The target is a fibrinogen C-terminal domain-containing protein from the sponge Amphimedon queenslandica, possibly just one domain of it. Its site combines loops and helices rich in tyrosines, and the binder was a 71-residue minibinder.

Target: VYCDMETDGGGWAVFQRREDGSVDFYRYWADYMNGFGNLTGEFWLGLSKIHCLTKGRSNTLRVELQEFNNNITIYAEFSRFNIGDNNTEYTLSVGGYSGTAQNSMYLHDGMRFSTRDDDNDLGPDYSCAIGHTGAWWYRGCHVACLNGQYFQTPVNNANGIVWYEYNKNYVVFKFSEMKVRRNN

Starting binder: QVLLTKLKKGSNEYWQLRAKFYHGLFEAEENGASNAEKRAFVREFFGDDAEDLDEDEEFTAEDAFDYLDSL

This is the structural model for those sequences.
């Protein structure tokens, strides 16, 4: 697993990174369960591994984002973070927000994970994963999704790598990273 | 105010308005808004279609999200 040993005293296990669009994130359930990409570039660690990292303990999720137009990292931390096992469709538990990016996970707390071939969202007759070409803990559909399409310019498009609450829009980010650390 | 039911489902404008709705309800709940205030907010986005909301019942942001999801 890729470890961040510098941010806020270190100890983070990184489970998602977007930075250049080199890896295809419009993937099937099996890939999201097992992981894909390159640990030194863009990757998804795998839902099964994220479950193992978070089960049976208290954890903090940290999300880092960068806009196209500056080099500033904004962040969100959630002092409650875990996902269920495959029997729960890796249901998300997330809360206890702090940070500079604003809370865009409130809609996703309690939601199951969905991919283009495994639709578990709350949208009747609509697959959020197919409609937005991504994979996430969709509801109907999302205010955050970091597994969307990588855009090379700062477009305002819900299909992208988005964190609505920061600017109250879907202007995409050029960089994202999701990481987890055990609480004391 | 453009009603959500007047937009093409799946358009960029549709998703932007749904997100504005989620944001408004989340903020209202965080700020201790009354049931009546939250119901008024729902009516702003859905018009008269929201007339069946009971004024005296508990009405959370989650209830409003469920209402949106039901459409």
């Amino acid at each position: 697993v890729y470890c961040d040993m510098e941010t806020d005293g270190g100890g983070w296990a990184v489970f998602q990174r977007r930075e250049d669009g080199s890896v295809d994130f419009y993937r099937y359930w099996a890939d999201y369960m097992n992981g894909f990409g390159n640990l030194t570039g863009e990757f998804w660690l795998g839902l099964s591994k994220i479950h193992c990292l978070t089960k049976g303990r208290s954890n903090t999720l940290r999300v880092e984002l960068q806009e196209f137009n500056n080099n500033i990292t904004i962040y969100a931390e959630f002092s409650r973070f875990n996902i269920g096992d495959n029997n729960t469709e890796y249901t998300l538990s997330v809360g206890g927000y702090s940070g500079t990016a604003q809370n865009s996970m409130y809609l996703h707390d309690g939601m199951r994970f969905s991919t283009r071939d495994d639709d578990n969202d709350l949208g009747p007759d609509y697959s959020c994963a197919i409609g937005h070409t991504g994979a996430w803990w969709y509801r109907g559909c999302h205010v955050a999704c970091l597994n969307g399409q990588y855009f090379q310019t700062p477009v305002n498009n819900a299909n992208g790598i988005v964190w609505y609450e920061y600017n109250k829009n879907y202007v995409v980010f050029k960089f994202s990273e999701m990481k987890v650390r055990r609480n004391n | 105010q453009v009603l959500l039911t007047k937009l093409k489902k799946g358009s960029n404008e549709y998703w932007q308005l749904r997100a504005k709705f989620y944001h408004g309800l989340f903020e209202a709940e965080e700020n201790g808004a009354s049931n009546a205030e939250k119901r008024a907010f729902v009516r702003e986005f859905f018009g008269d279609d929201a007339e069946d909301l009971d004024e005296d019942e508990e009405f959370t942001a989650e209830d409003a999200f469920d209402y949106l999801d039901s459409l």

Binder helix 1 lay along target residues including Y106, Y126, G140, N156 and Y170, while helix 3 met R139. Below, residues numbered above 100 are the target's and the rest are the binder's. All structures and effects on binding were computed, not measured. Each trial was compared with the best design so far, called the working design.

Trial 1 made the swaps W15->R, F26->H and F65->H, and was expected to reduce affinity greatly. W15 in helix 1 had rested against Y126, H132, C141 and A158, F26 against Y106, and F65 in helix 3 against Y106, L107 and R139. No reliable pose emerged, perhaps because so much greasy surface became polar at once.

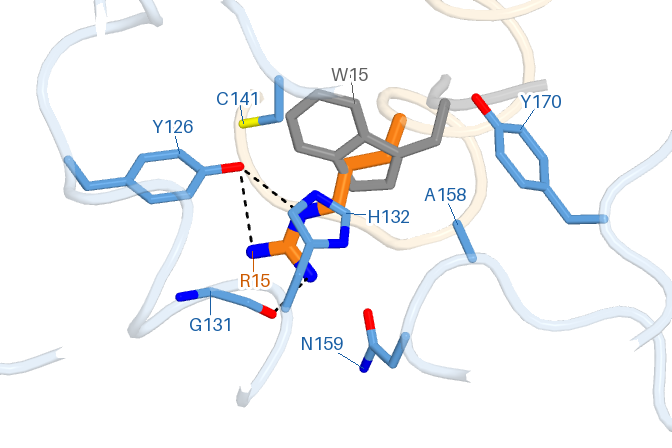
W15->R near target Y126, H132 and C141, with the old side chain gray, the new one orange and target residues blue. These views use one predicted model apiece and draw its polar contacts as dashes; some don't hold up in repeat predictions, and the text doesn't count them.

Trial 2 combined A19->G, Y22->F, E62->Q and F65->Q. A large reduction in affinity was expected, and the binder could not be placed with confidence. In helix 1, A19 had sat against Y164 and Y170, and Y22 had hydrogen-bonded to the G140 backbone. Glycine loosens helices and phenylalanine lacks a hydroxyl, so either could have contributed, as could losing the F65 ring.

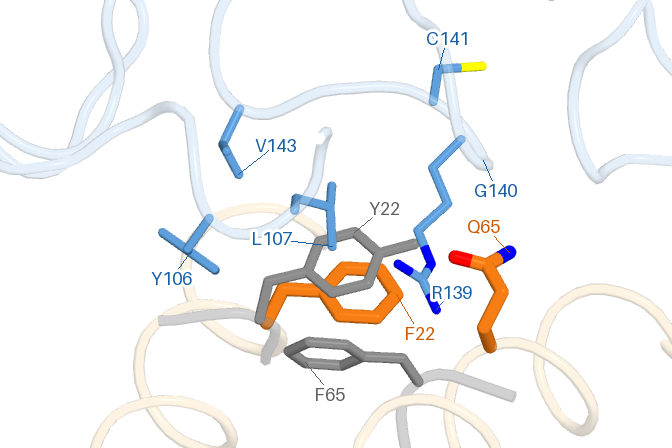
Y22->F and F65->Q beside target Y106, L107, R139 and G140.

Trial 3, with T5->S, E62->Q and D66->S, was expected to enhance affinity. In helix 3, the salt bridges from E62 and D66 to R139 became hydrogen bonds, while loop position 5 made no lasting contact either way. Since D69 already paired with R139, neutral neighbors may have relieved a crowding of negative charge. This became the working design.

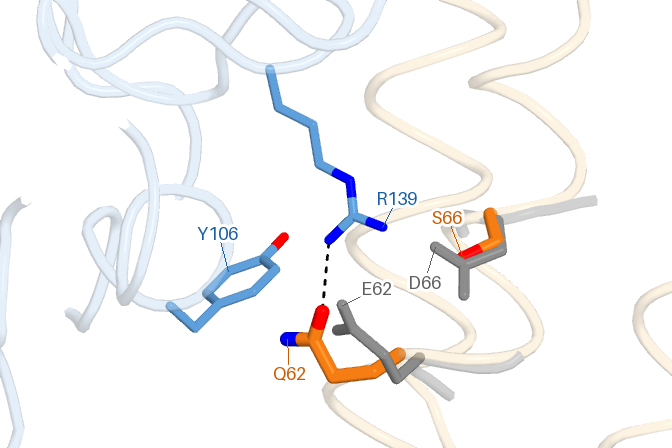
E62->Q and D66->S with target Y106 and R139.

In trial 4, K8->P, F26->H and S66->D were together expected to reduce affinity. D66 regained its salt bridge to R139, but Q62 lost its hydrogen bond there, suggesting competition for the arginine. H26 kept the contact with Y106 but not the one F26 had made with N103. Loop position 8 stayed clear of the target.

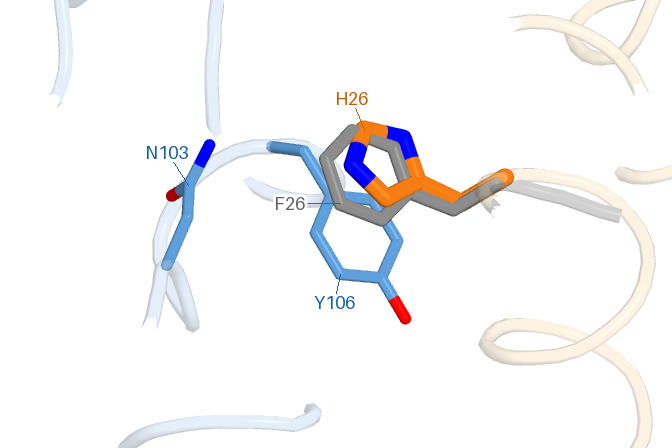
F26->H next to target N103 and Y106.

Trial 5 brought G10->N, L25->I, F26->H and F46->L, which were expected to enhance affinity. In the loop before helix 1, N10 reached Y126, where glycine had offered no side chain. H26 again touched only Y106, and the Y22 backbone gained a hydrogen bond to that tyrosine. Positions 25 and 46, in helices 1 and 2, had no steady target contact. The added contacts may explain the gain, though no swap was isolated. All four were carried into the working design.

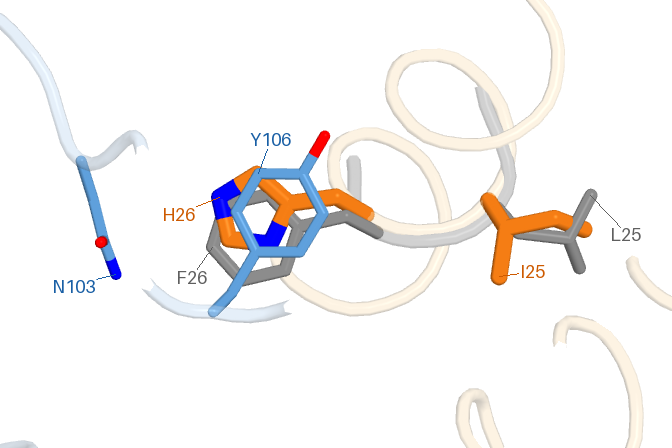
F26->H and L25->I, shown with target N103 and Y106.

A reduction in affinity was expected from trial 6, which made N10->S, K20->T and Q62->R. The shorter S10 no longer reached Y126, and position 20 still only grazed Y164. R62 gave up the hydrogen bond to R139, plausibly because like charges repel. F65 also left Y106 and L107, and binder D56 came near the similarly charged D125.

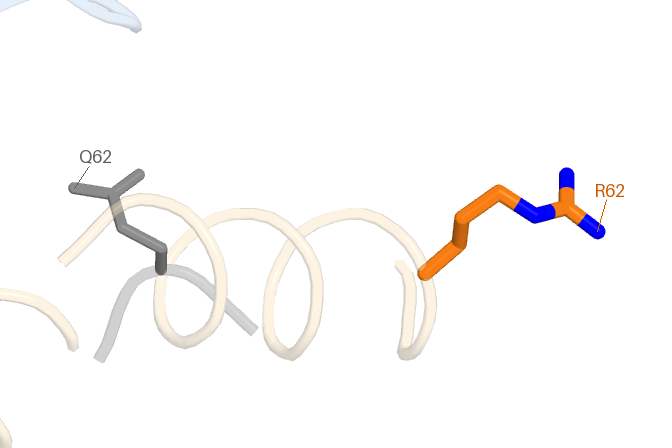
Q62->R, with the old binder overlaid on the new pose and no target residue close enough to draw.

Trial 7 tried Q16->R, H23->K and H26->F, and affinity was expected to fall steeply. In helix 1, Q16 had hydrogen-bonded to N156 and leaned on Y170, while H23 had bonded to E165 and lain against K168. No dependable pose was found. Long, positive side chains may have fitted these spots poorly; F26 had been tolerated earlier.

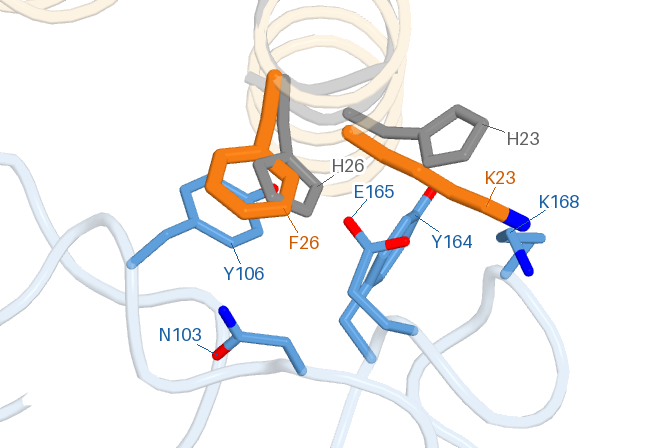
H23->K and H26->F overlaid on the earlier pose, near target Y106, E165 and K168.

For trial 8, the swaps N10->F, A19->R and F65->L were expected to reduce affinity sharply. F10 spread across G123, P124 and Y126, but R19 lost Y164, and L65 traded Y106 for R139. The hydrogen bonds from N12 and Q16 to N156 also disappeared. A long arginine in an alanine's space may have displaced helix 1.

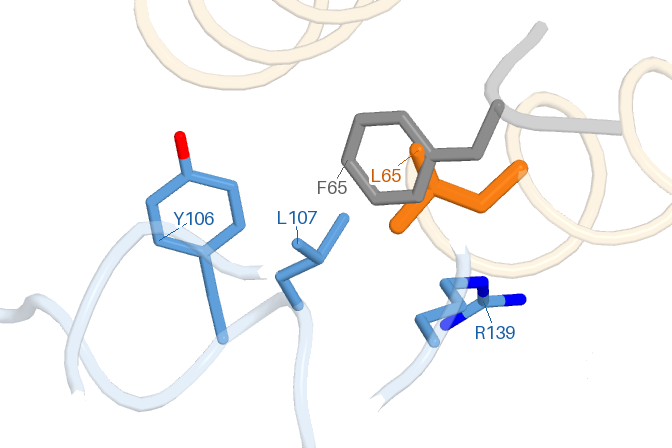
F65->L among target Y106, L107 and R139.

Trial 9 introduced W15->F, A19->V and H23->W, with a large expected reduction in affinity. F15 and V19 kept their predecessors' partners, and W23 still bonded to E165, although its backbone bond to Y106 was gone. N12 and Q16 again let go of N156, and Q16 left Y170. Extra bulk at 19 and 23 may have shifted the helix enough to break those contacts.

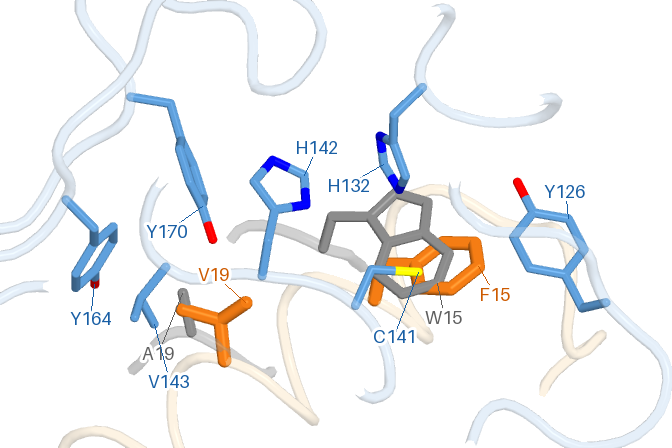
W15->F and A19->V with target Y126, H132, Y164 and Y170.

R18->E, K20->F, S66->A and D69->W made up trial 10 and were expected to reduce affinity severely. The model settled on no convincing pose. R18 in helix 1 had donated a hydrogen bond to the G140 backbone, which glutamate cannot normally do. D69 in helix 3 had touched L122 and paired with R139, a salt bridge tryptophan cannot make. K20 and S66 had been marginal contacts.

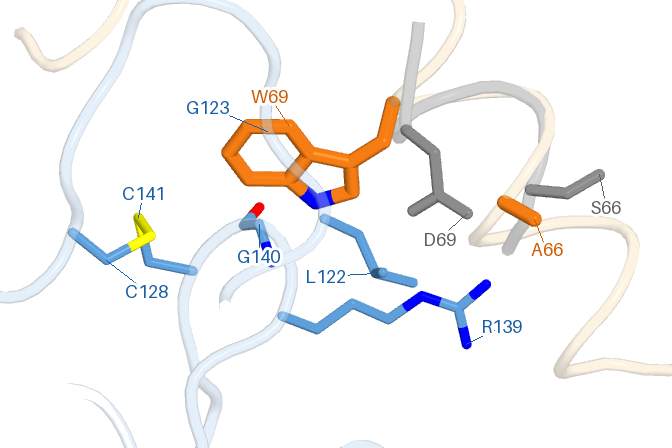
D69->W and S66->A overlaid on the earlier pose, near target L122 and R139.

Trial 11 paired N12->Q with R18->F and F65->H. Affinity was expected to drop a long way. Early in helix 1, the longer Q12 exchanged the N156 backbone bond for bonds to N157 and A158. F18 merely brushed G140, Y22 stopped packing against that glycine, and H65 moved from Y106 to R139. The new bonds apparently could not offset these losses.

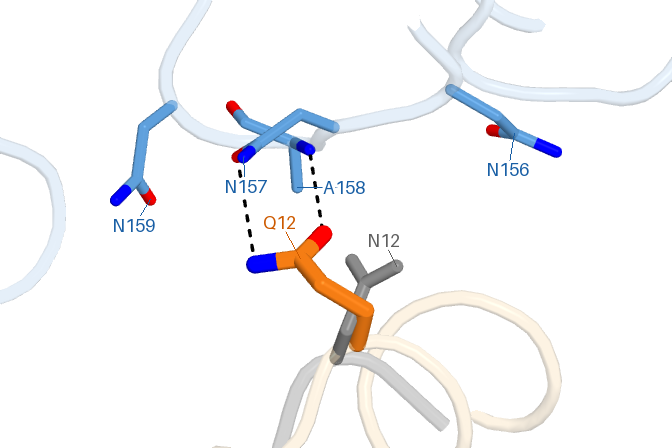
N12->Q beside target N156, N157 and A158.

In trial 12, N12->F, W15->V, R18->V and K20->L were expected to reduce affinity. The side chains of F12 and V18 could not hydrogen-bond, and only skimmed N156 and G140. V15 left the tryptophan's partners for Y170, Q16 lost N156 and Y170, and L20 remained peripheral. Greasy residues seemed poor substitutes for the polar links, though the contacts do not explain why this loss was milder than trial 11's.

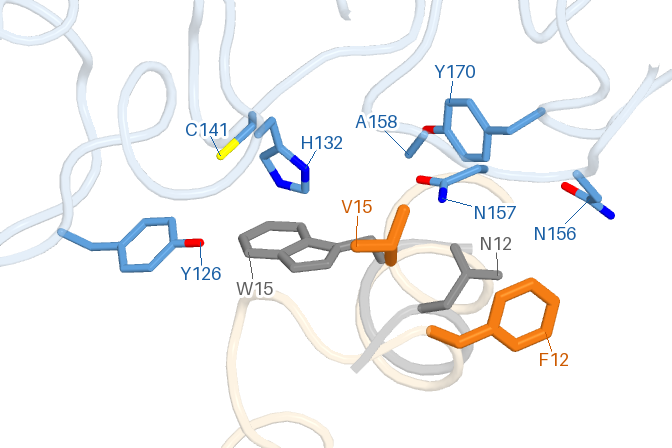
W15->V and N12->F with target Y126, H132, N156 and Y170.

Trial 13 applied N10->D, W15->F, A19->Y and F65->L, and was expected to reduce affinity substantially. Without a trustworthy pose, the cause stayed uncertain. A tyrosine may have been too large for the space A19 occupied against Y164 and Y170, and leucine had already lost Y106 at position 65 in trial 8.

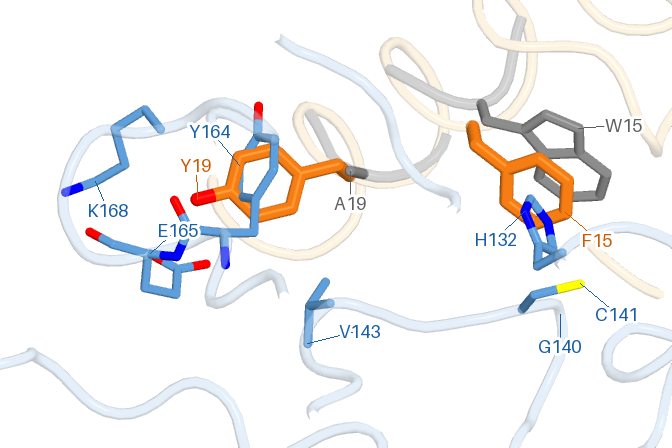
A19->Y and W15->F overlaid on the earlier pose, near target H132, V143 and Y164.

With N12->E, R18->N, H23->Y and S66->A, trial 14 carried a large expected reduction in affinity. The binder's placement was unresolved. The swaps altered the helix 1 residues that had bonded to N156, G140 and E165. Glutamate is a poor donor and asparagine is much shorter than arginine, so several links may have failed together.

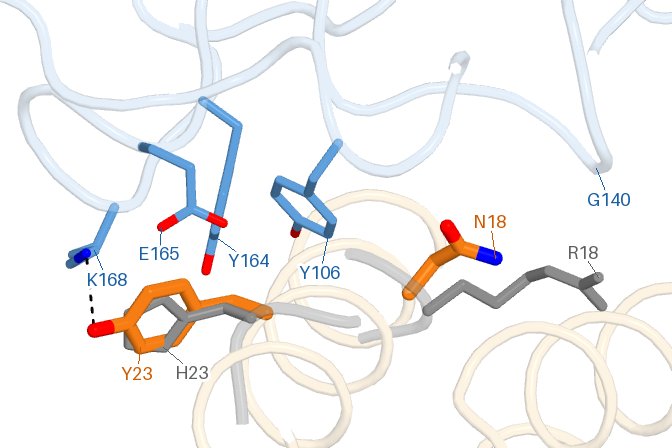
H23->Y and R18->N near target G140, E165 and K168.

Trial 15 made N10->V, W15->T and Q62->E, and affinity was expected to stay about the same. V10 covered Y126, G131 and H132, while T15 hydrogen-bonded to H132 and touched A158 and Y170. E62 restored a salt bridge to R139, and binder K9 formed one with D125. These contacts may have compensated for the missing tryptophan ring. The working design was kept.

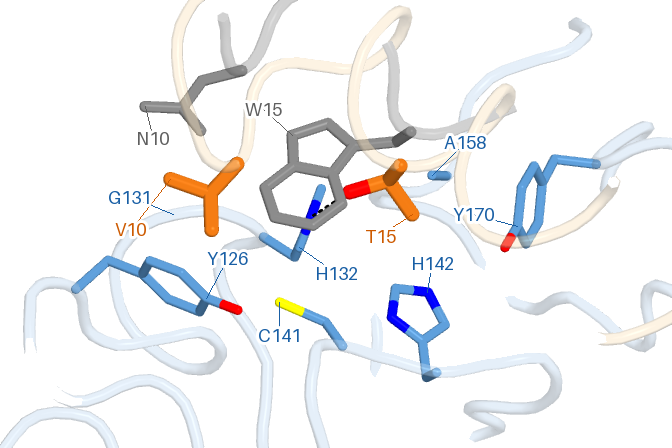
W15->T and N10->V with target Y126, G131, H132 and Y170.

The swaps in trial 16 were N10->H, R18->D, Y22->W and F65->L, expected to reduce affinity heavily. H10 held on to Y126, but D18 lost the G140 hydrogen bond. Y22 had bonded to Y106 and G140 and nestled against L107 and V143, whereas W22 kept only L107. L65 lost steady contact, and Q62 released R139. The bigger ring probably did not fit the tyrosine's niche.

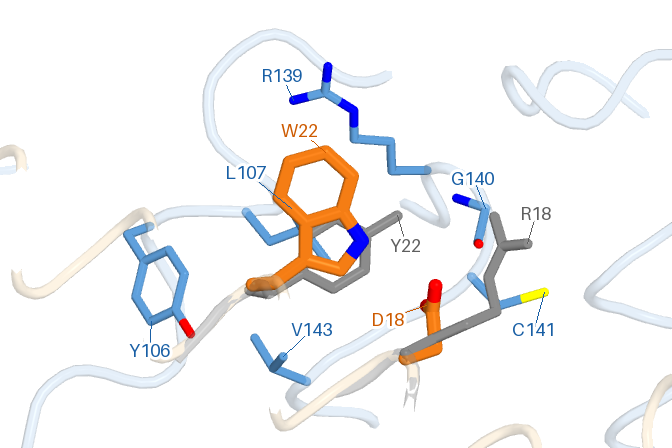
Y22->W and R18->D among target Y106, L107, G140 and V143.

Trial 17 used Q16->H, Y22->G and Q62->M, for which a major reduction in affinity was expected. No credible complex was modelled. Glycine removed the whole ring that had lain against L107 and V143, methionine was a poor hydrogen-bond partner for R139, and histidine may not have reproduced the Q16 bond to N156.

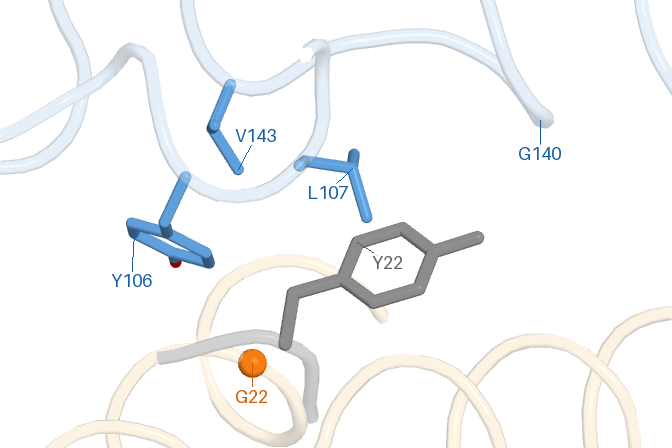
Y22->G overlaid on the earlier pose, with target Y106, L107, G140 and V143.

Trial 18 combined A19->S, Y22->V, F65->A and D69->E, and was expected to reduce affinity greatly. Again the pose was uncertain. Serine and glutamate were modest changes, but shrinking both Y22 and F65 likely left the patch around Y106 and L107 uncovered.

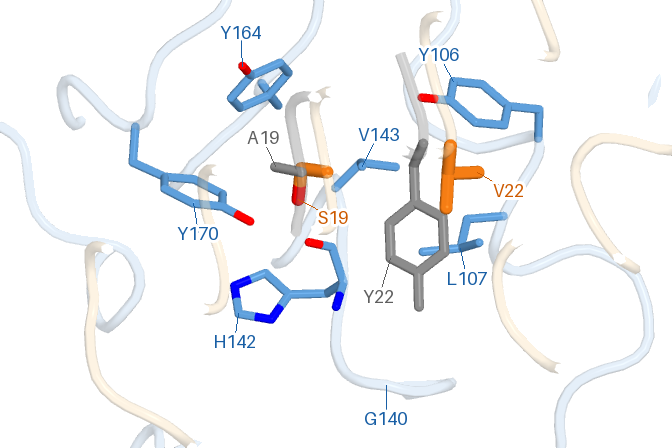
Y22->V and A19->S overlaid on the earlier pose, near target L107, V143, Y164 and Y170.

The best design overall came from trial 5 and carried T5->S, G10->N, L25->I, F26->H, F46->L, E62->Q and D66->S. It had a confidently modelled interface and was expected to enhance affinity greatly over the start.

Final binder: QVLLSKLKKNSNEYWQLRAKFYHGIHEAEENGASNAEKRAFVREFLGDDAEDLDEDEEFTAQDAFSYLDSL

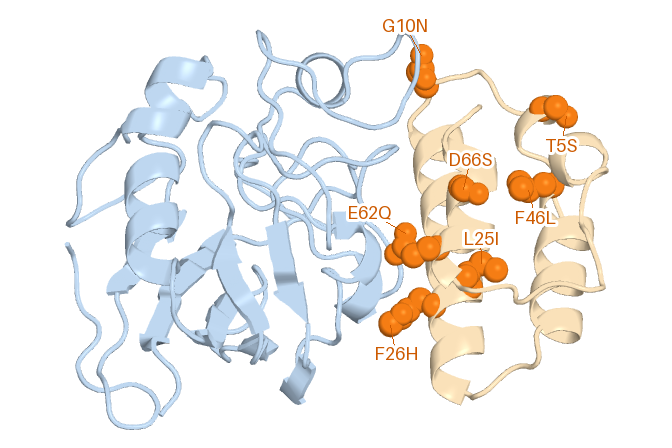
The final complex, with the target pale blue, the binder pale orange and side chains that differ from the start as orange spheres.

Because swaps came in groups, the lessons for single positions are inferences. The predictions favor a tyrosine at binder position 22, packed against L107 and V143 and bonded to G140, with a phenylalanine at 65 covering Y106 and L107. They favor a small alanine at 19 against Y164 and Y170. Every trial that changed one of these three fared much worse.

They also favor keeping the polar links of helix 1: N12 and Q16 to N156, R18 to G140, and H23 to E165. A side chain at 10 that reaches Y126 appears useful. Tryptophan suits position 15, although threonine was tolerated in a variant that also had V10 and E62. Around R139, the predictions favor D69 with serine at 66 and glutamine, or possibly glutamate, at 62. They argue against acids at all three of those positions, a positive charge at 62, bulk at 19, and greasy or acidic replacements for the hydrogen-bond donors of helix 1.